Researcher: The target is an ACT domain-containing protein from Eubacteriales, and the sequence may be only one domain of it. ACT domains are small folds that often bind amino acids and regulate metabolic enzymes. The binder is a nanobody, a single antibody domain that reaches its target mainly through three loops, CDR1 to CDR3.

Target sequence: MSIKQVSIFIENATGQLADVTKFIADNNINLRALCIADSQDFGIVRIICENPENTVETLSDAGFVTKITEVFAVELTDEAGSLSKALRVLADAGVEVEYTYAFLSTKKNATAYMIFRVDDNEKAIKALTDKNINIISQTDIF

Starting nanobody: EVQLVESGGGLVQAGGSLRLSCVASGISIEGDALAWYRQPPGNERDWVATIYGTGTKYADSVKGRFTVSRDNAKNTLYLQMNSLEPEDTATYYCWDILDPIWGQGTLVTVSS

The two are predicted to dock like this:
Amino acid sequence: MSIKQVSIFIENATGQLADVTKFIADNNINLRALCIADSQDFGIVRIICENPENTVETLSDAGFVTKITEVFAVELTDEAGSLSKALRVLADAGVEVEYTYAFLSTKKNATAYMIFRVDDNEKAIKALTDKNINIISQTDIF
Amino acid sequence: EVQLVESGGGLVQAGGSLRLSCVASGISIEGDALAWYRQPPGNERDWVATIYGTGTKYADSVKGRFTVSRDNAKNTLYLQMNSLEPEDTATYYCWDILDPIWGQGTLVTVSS
């Protein structure tokens, strides 16, 4: 079960992140998660939001370069090493992890969801579910 | 199925020119943020150039010599490389910044 992430390109300049986050707030876009990937050359703001298609339309109309990326979410247990176990399962299945980031569940006692971008979503999801690791749907996050 | 396929590499003498192509399929490159990277033999991958919306940016080592562009009708990203130097020898990759996809790359060898 995939999740729609909105990715936003930003120039690597002072104030660009503040401008994007202010725009998101001004347009009442409901975020569940935000991750920033930064380099000397550019930045990427990755968000999990309630209405990703409408969000992309709003951002694109304002001149931002954006894309929807298919990702998936794993529910981490409250045990030490739960992230490491998930990563080992993916590695053993030959799945390459491009990036991952976490956010707290709003309804489950301090559990965390981990977003994954991988080279093969279906292979990753099968490998994780075969090891009884929970995959969280878009509707489960909001 | 989304693919980025690089081509146009080869052997060229120092001072020469090459144009690299990256053909996209399964996605539209129009308005996208795309980049060229290169990997010299035995070294890490280095950023070369980015095209995004109406803007472009270049690494200092290639400014004035390289030009990135796109042809939306052909769904193709280009890298025009002029005044090539031996240090430009590398495997060149195109890359979708917002949704990274690895291609096989195209080898450029610049001989002295």

Which part of the target does it face?

Modeller: A mostly apolar patch with charged edges. Target residues Phe9, Ile44, Phe42 and Val65 give it its greasy character, while Lys67 and Arg117 bring positive charge and Glu11, Asp41 and Glu98 negative charge. On the binder, Ile97 and Leu98 in CDR3 cover the greasy part, with Ala33 in CDR1 and Tyr52 in CDR2 against Phe9. Asp32 and Asp96 form salt bridges with Lys67, and Asp99 forms one with Arg117. Binder numbers simply count along the chain.

Every structure here, and every verdict on binding, comes from computation and not from an experiment, so whether any of these designs really binds is unknown.

Researcher: The first round makes two substitutions: aspartate 32 to glutamate in CDR1 and aspartate 99 to glycine in CDR3. How does the pair fare?

Modeller: It ranks worse, so the parent sequence stays as it was. Glu32 keeps the salt bridge with target Lys67. Gly99 has no side chain to pair with Arg117, and only its backbone hydrogen-bonds there. The lost charge pairing is a likely cause, though the round doesn't separate the two changes.

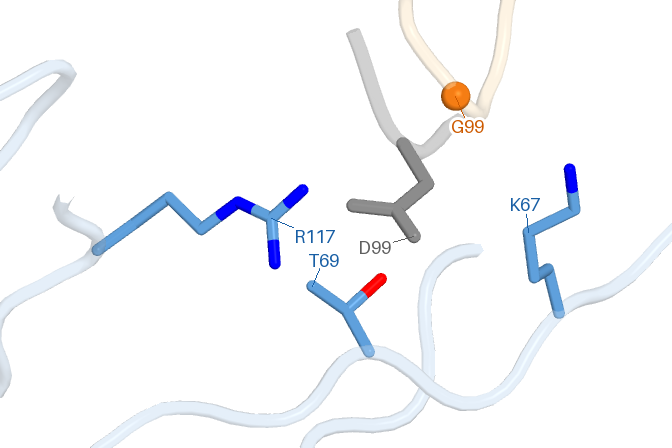
Binder aspartate 99 to glycine (old side chain gray, new one orange), with target Lys67, Thr69 and Arg117 in blue. Each close-up shows one of several predicted models, with close polar atoms joined by dashes; only those that persist from model to model count as bonds in the text.

Researcher: Next come threonine 54 to glycine and glycine 55 to serine, both in CDR2.

Modeller: The predicted effect is neutral, and the parent sequence is kept. Neither position has a steady contact with the target before or after, so a small side chain added or removed there probably has little to act on.

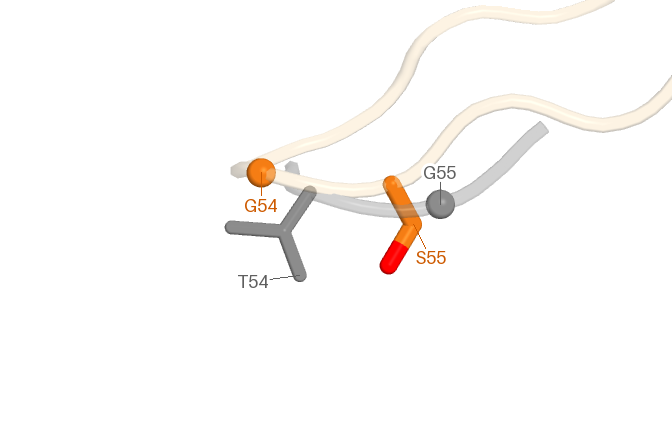
Binder threonine 54 to glycine and glycine 55 to serine, with no target residue close enough to be drawn.

Researcher: What about alanine 33 to aspartate in CDR1, together with aspartate 99 to glutamate in CDR3?

Modeller: A large predicted loss; the substitutions are dropped. In the parent, Ala33 rests on target Phe9 and Asp99 pairs with Arg117. With both changes, the model no longer settles on a trustworthy bound arrangement, so there are no new contacts to read. A charge set against Phe9 is a plausible culprit, but the longer acid at 99 can't be ruled out.

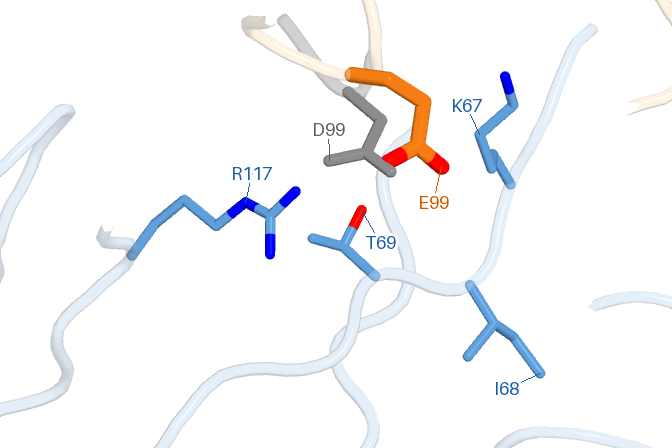
Binder aspartate 99 to glutamate, laid onto the earlier design's pose, with target Lys67, Ile68, Thr69 and Arg117.

Researcher: Now a single substitution near the end of CDR3: proline 100 to asparagine.

Modeller: This one is predicted to be beneficial, and it becomes the new parent sequence. Pro100 only grazes target Glu98, whereas Asn100 hydrogen-bonds to it. A polar amide probably suits that acidic neighbour better than proline's ring does. Nearby, Asp99 switches its salt bridge from Arg117 to Lys67, which it now also packs against.

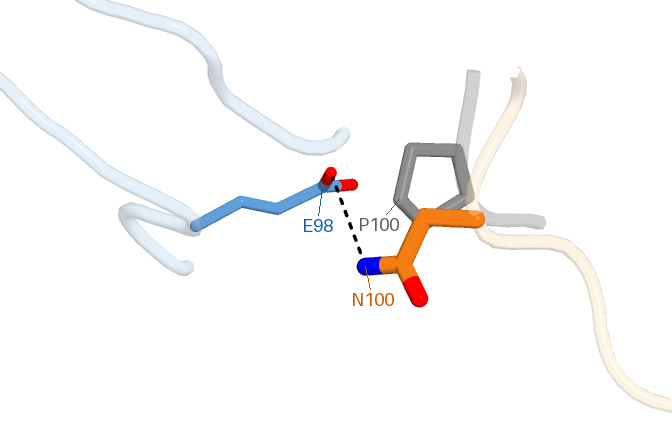
Binder proline 100 to asparagine, with target Glu98.

Researcher: Starting from that parent, how does alanine 33 to leucine do on its own?

Modeller: It ranks far worse, and the parent sequence is unchanged. Again no reliable bound arrangement emerges. Leucine is as greasy as Phe9 could ask for, so polarity isn't the problem here; the likelier one is size, with too little room for a larger side chain at 33.

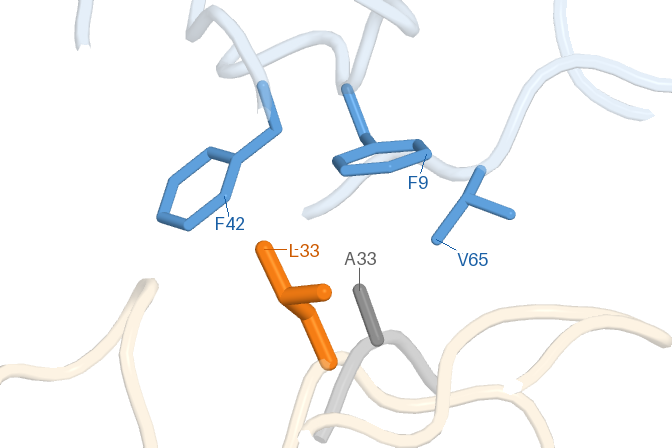
Binder alanine 33 to leucine, with target Phe9, Phe42 and Val65.

Researcher: Then aspartate 32 to asparagine in CDR1, with leucine 98 to tryptophan in CDR3?

Modeller: The predicted effect is negative, so neither is carried forward. Trp98 keeps all of Leu98's contacts and adds target Ile8. The losses are polar: Asn32 merely brushes Val65, Asp96 and Asp99 both let go of Lys67, and Asn100 loses Glu98. Asp99 returns to Arg117. Leaving Lys67 without any acidic partner may be what costs the design, but the two changes came together.

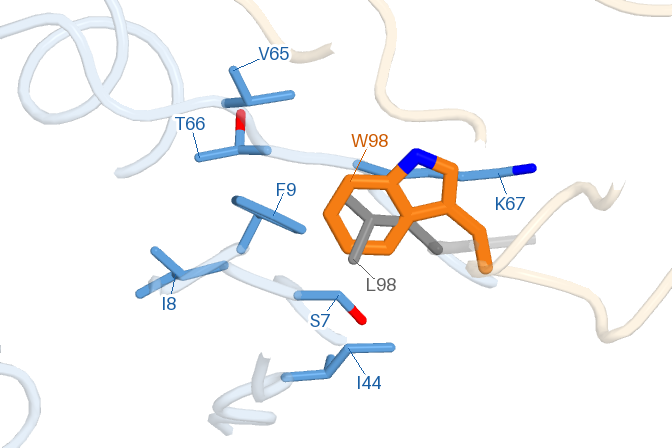
Binder leucine 98 to tryptophan, with target Ser7, Ile8, Phe9, Ile44, Val65, Thr66 and Lys67.

Researcher: What do tryptophan 95 to valine and isoleucine 97 to leucine do, both in CDR3?

Modeller: No real change is predicted, and the parent sequence stands. Val95 loses Trp95's packing on target Phe42. Leu97 still covers Phe9 and Phe42 but no longer Ile44. In exchange, Tyr37 hydrogen-bonds to Asp41 and Asp99 to Thr69. These polar gains may offset the lost packing.

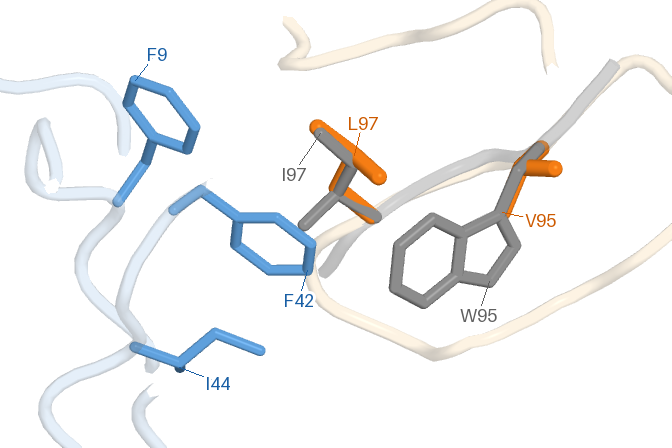
Binder tryptophan 95 to valine and isoleucine 97 to leucine, with target Phe9, Phe42 and Ile44.

Researcher: And isoleucine 97 to threonine with leucine 98 to arginine?

Modeller: Strongly deleterious by prediction; the parent sequence is kept. Ile97 and Leu98 supply most of the greasy contact in CDR3, and with both replaced the model finds no dependable way to dock the binder. Polar and charged side chains are probably a poor match for a patch built around Phe9, Phe42 and Ile44. Which of the two does more harm is not resolved.

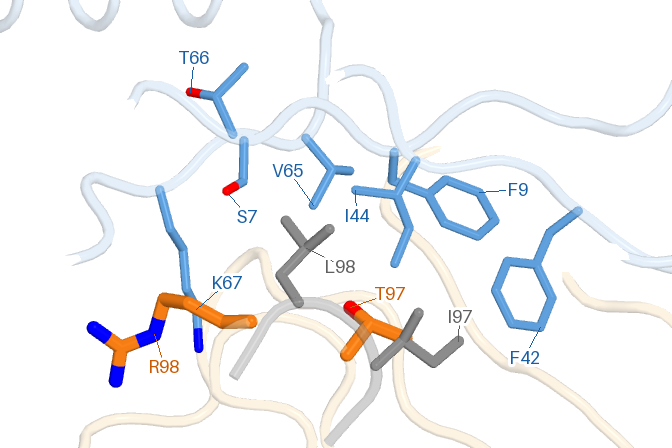
Binder isoleucine 97 to threonine and leucine 98 to arginine, laid onto the earlier design's pose, with target Ser7, Phe9, Phe42, Ile44, Val65, Thr66 and Lys67.

Researcher: Glycine 31 to aspartate, in CDR1, is the next round.

Modeller: It ranks about level with the parent sequence, which is retained. Both Gly31 and Asp31 touch target Val65 only lightly. Tyr37 gains a hydrogen bond to Asp41, yet that alone doesn't seem to shift the prediction.

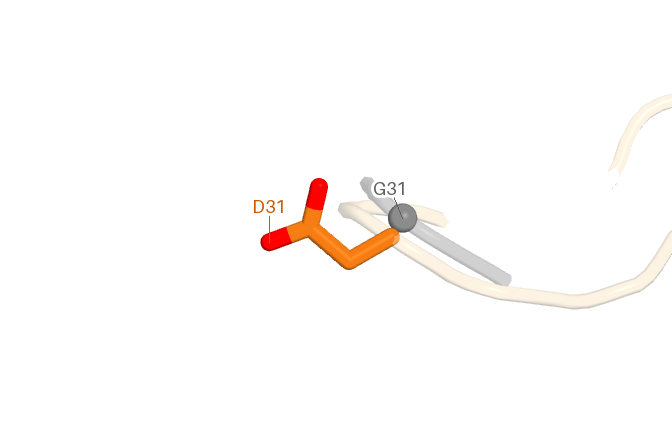
Binder glycine 31 to aspartate, with no target residue close enough to be drawn.

Researcher: How about tyrosine 52 to tryptophan in CDR2, paired with tryptophan 95 to isoleucine in CDR3?

Modeller: A predicted gain, and both substitutions enter the parent sequence. Trp52 still packs on target Phe9 and Glu11, though it gives up Tyr52's hydrogen bond to Glu11. Ile95 loses the contact with Phe42. The larger aromatic surface at 52 may be what helps, but no round tests it apart from the change at 95.

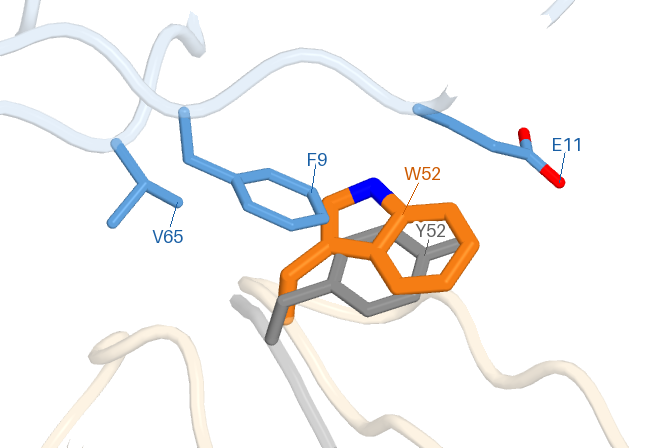
Binder tyrosine 52 to tryptophan, with target Phe9, Glu11 and Val65.

Researcher: With those in place, what of glutamate 30 to serine in CDR1 and leucine 98 to phenylalanine in CDR3?

Modeller: Predicted to be neutral, so the parent sequence doesn't change. Residue 30 has no steady contact either way. Phe98 holds everything Leu98 held and reaches target Ile8 as well. Asp32 loses its salt bridge with Lys67 while Asp99 gains one with Arg117, a trade that may roughly balance out.

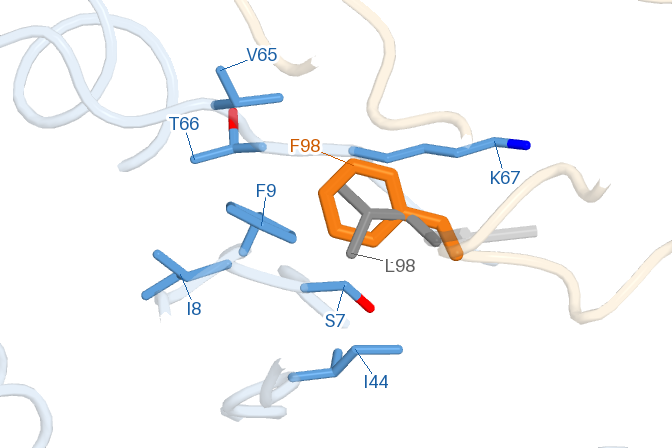
Binder leucine 98 to phenylalanine, with target Ser7, Ile8, Phe9, Ile44, Val65, Thr66 and Lys67.

Researcher: Position 33 comes up again, this time as alanine 33 to methionine alone.

Modeller: It ranks worse, and alanine stays. Met33 actually touches more of the target, packing on Phe9, Val65 and Thr66, but the whole binder shifts. Trp52 loses Phe9 and Glu11, and Trp47 comes off Asp41. Tyr37 and Arg45 move onto Asp41 instead. The likely reason is size once more: the longer side chain gains local contact at the expense of its neighbours.

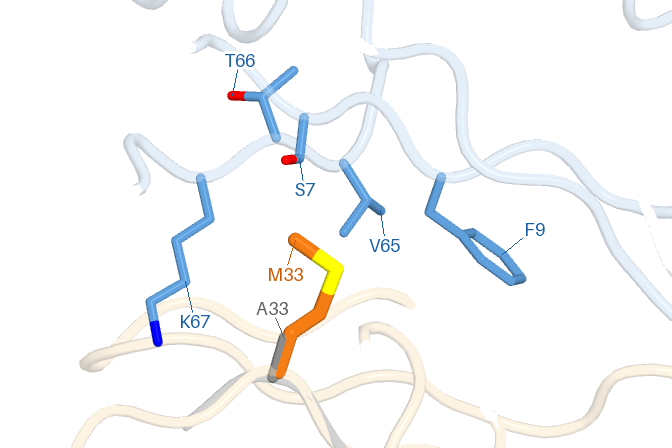
Binder alanine 33 to methionine, with the old binder laid onto the new pose and target Ser7, Phe9, Val65, Thr66 and Lys67.

Researcher: Next, aspartate 32 to tryptophan in CDR1 and glycine 53 to valine in CDR2.

Modeller: The pair is predicted to be deleterious and is not adopted. Trp32 packs on target Lys67 where Asp32 had a salt bridge, and Val53 packs on Val65, which Gly53 only grazed. Greasy contact increases, so the contacts don't readily explain the loss.

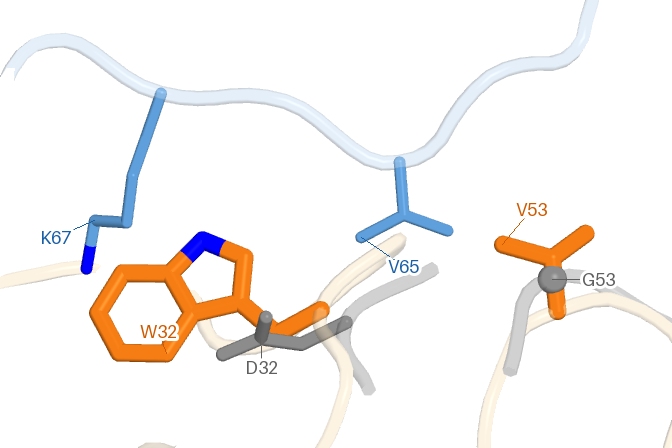
Binder aspartate 32 to tryptophan and glycine 53 to valine, with target Val65 and Lys67.

Researcher: And the same two positions as aspartate 32 to threonine and glycine 53 to tryptophan?

Modeller: Another predicted loss, leaving the parent sequence as it is. Thr32 drops the salt bridge with Lys67 and just touches Val65. Trp53 packs on target Gly63 and hydrogen-bonds to its backbone. Bulk at 53 may be unwelcome despite the contacts it makes, though residue 32 changed in both rounds.

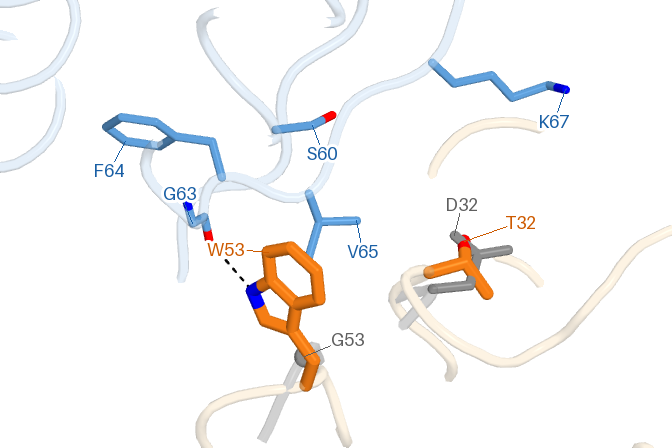
Binder aspartate 32 to threonine and glycine 53 to tryptophan, with target Ser60, Gly63, Phe64, Val65 and Lys67.

Researcher: What if two acids go at once: aspartate 32 to glycine and aspartate 99 to glycine?

Modeller: Little difference is predicted, and the parent sequence remains. Both salt bridges with target Lys67 disappear; Gly32 lightly touches Val65, and Gly99 lightly touches Lys67 and Arg117. Asp96 still pairs with Lys67, and one acidic partner may be enough for that lysine.

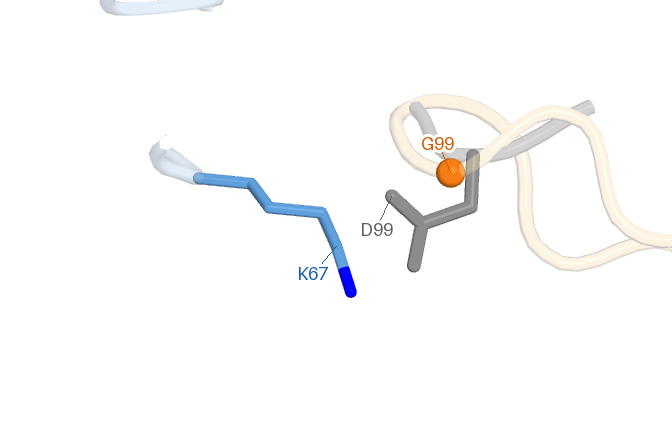
Binder aspartate 99 to glycine, with target Lys67.

Researcher: Then lysine 57 to asparagine in CDR2 with aspartate 96 to tryptophan in CDR3?

Modeller: The prediction barely moves, so the parent sequence is kept. Lys57 had only light contact with target Glu11 and Asp41, and Asn57 has none that lasts. Trp96 just skims Lys67 where Asp96 had a salt bridge. Asp32 and Asp99 can still serve that lysine, which may be why the loss goes unpunished.

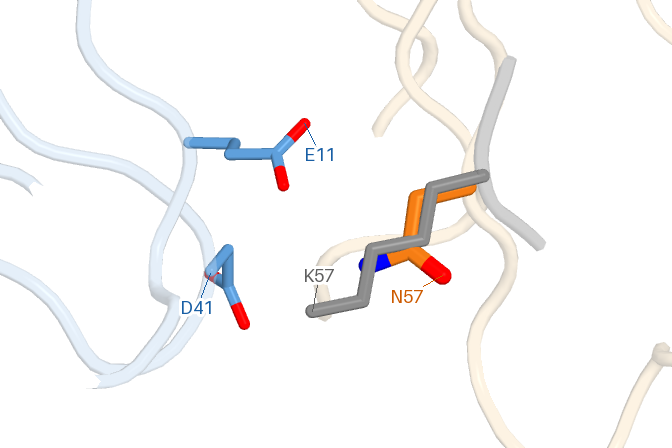
Binder lysine 57 to asparagine, with target Glu11 and Asp41.

Researcher: Finally, lysine 57 to glutamine with aspartate 96 to threonine.

Modeller: The pair ranks better and becomes the parent sequence. Gln57 lightly touches target Asn12 and Asp41, while Thr96 makes no steady contact. Asp32 now packs on Lys67 without a salt bridge, leaving Asp99 to hold that pairing. Asp96 therefore looks expendable, but the contacts don't show where the gain comes from.

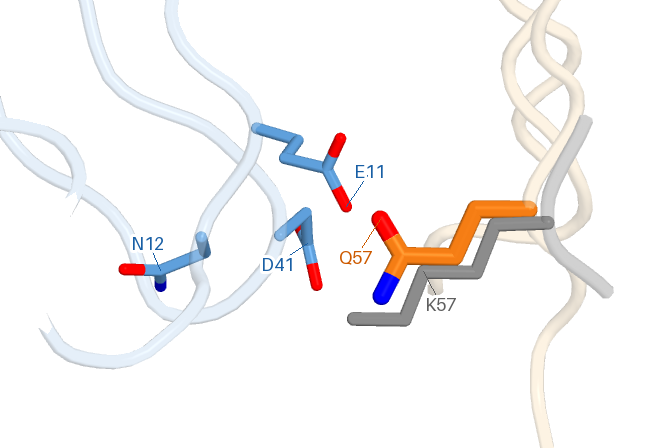
Binder lysine 57 to glutamine, with target Glu11, Asn12 and Asp41.

Researcher: So which design stands as the overall best?

Modeller: This last one, which is predicted to be far better than the start. It carries asparagine 100, tryptophan 52, isoleucine 95, glutamine 57 and threonine 96.

Final nanobody: EVQLVESGGGLVQAGGSLRLSCVASGISIEGDALAWYRQPPGNERDWVATIWGTGTQYADSVKGRFTVSRDNAKNTLYLQMNSLEPEDTATYYCITILDNIWGQGTLVTVSS

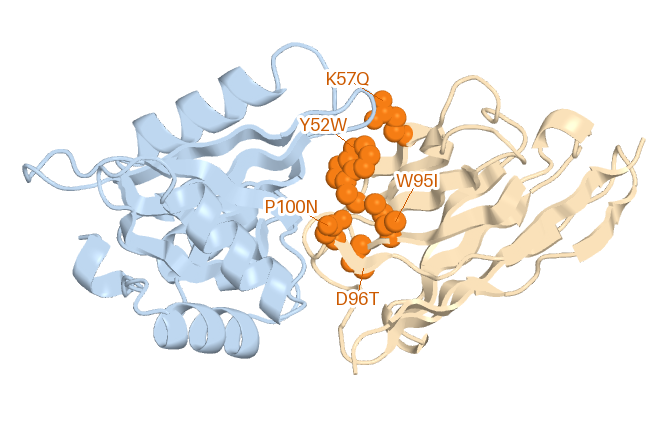
The whole final complex, target pale blue and binder pale orange, with the side chains that differ from the start as orange spheres.

Researcher: What does this target want from a binder?

Modeller: The predictions favor a greasy core in CDR3. Position 97 wants an aliphatic side chain against target Phe9 and Phe42: isoleucine is kept, and leucine is tolerated alongside valine 95. Position 98 wants a greasy one too: leucine serves well and phenylalanine about equally, while tryptophan appears only in a losing pair. Putting threonine at 97 and arginine at 98 together is best avoided.

Position 33 should stay small. Leucine and methionine both lose on their own, and aspartate fails alongside another change. At 52, tryptophan over Phe9 and Glu11 looks favorable, with its share of the credit unproven. Glycine at 53 seems safer than valine or tryptophan, again with some doubt.

Around Lys67, keep at least one acid within reach; the final design relies on Asp99, and no single position among 32, 96 and 99 looks indispensable in every context. At 100, asparagine facing Glu98 is the clearest polar gain, since it was tested alone. Positions 54 and 55 touch nothing steadily, so the predictions offer little reason to look for improvement there.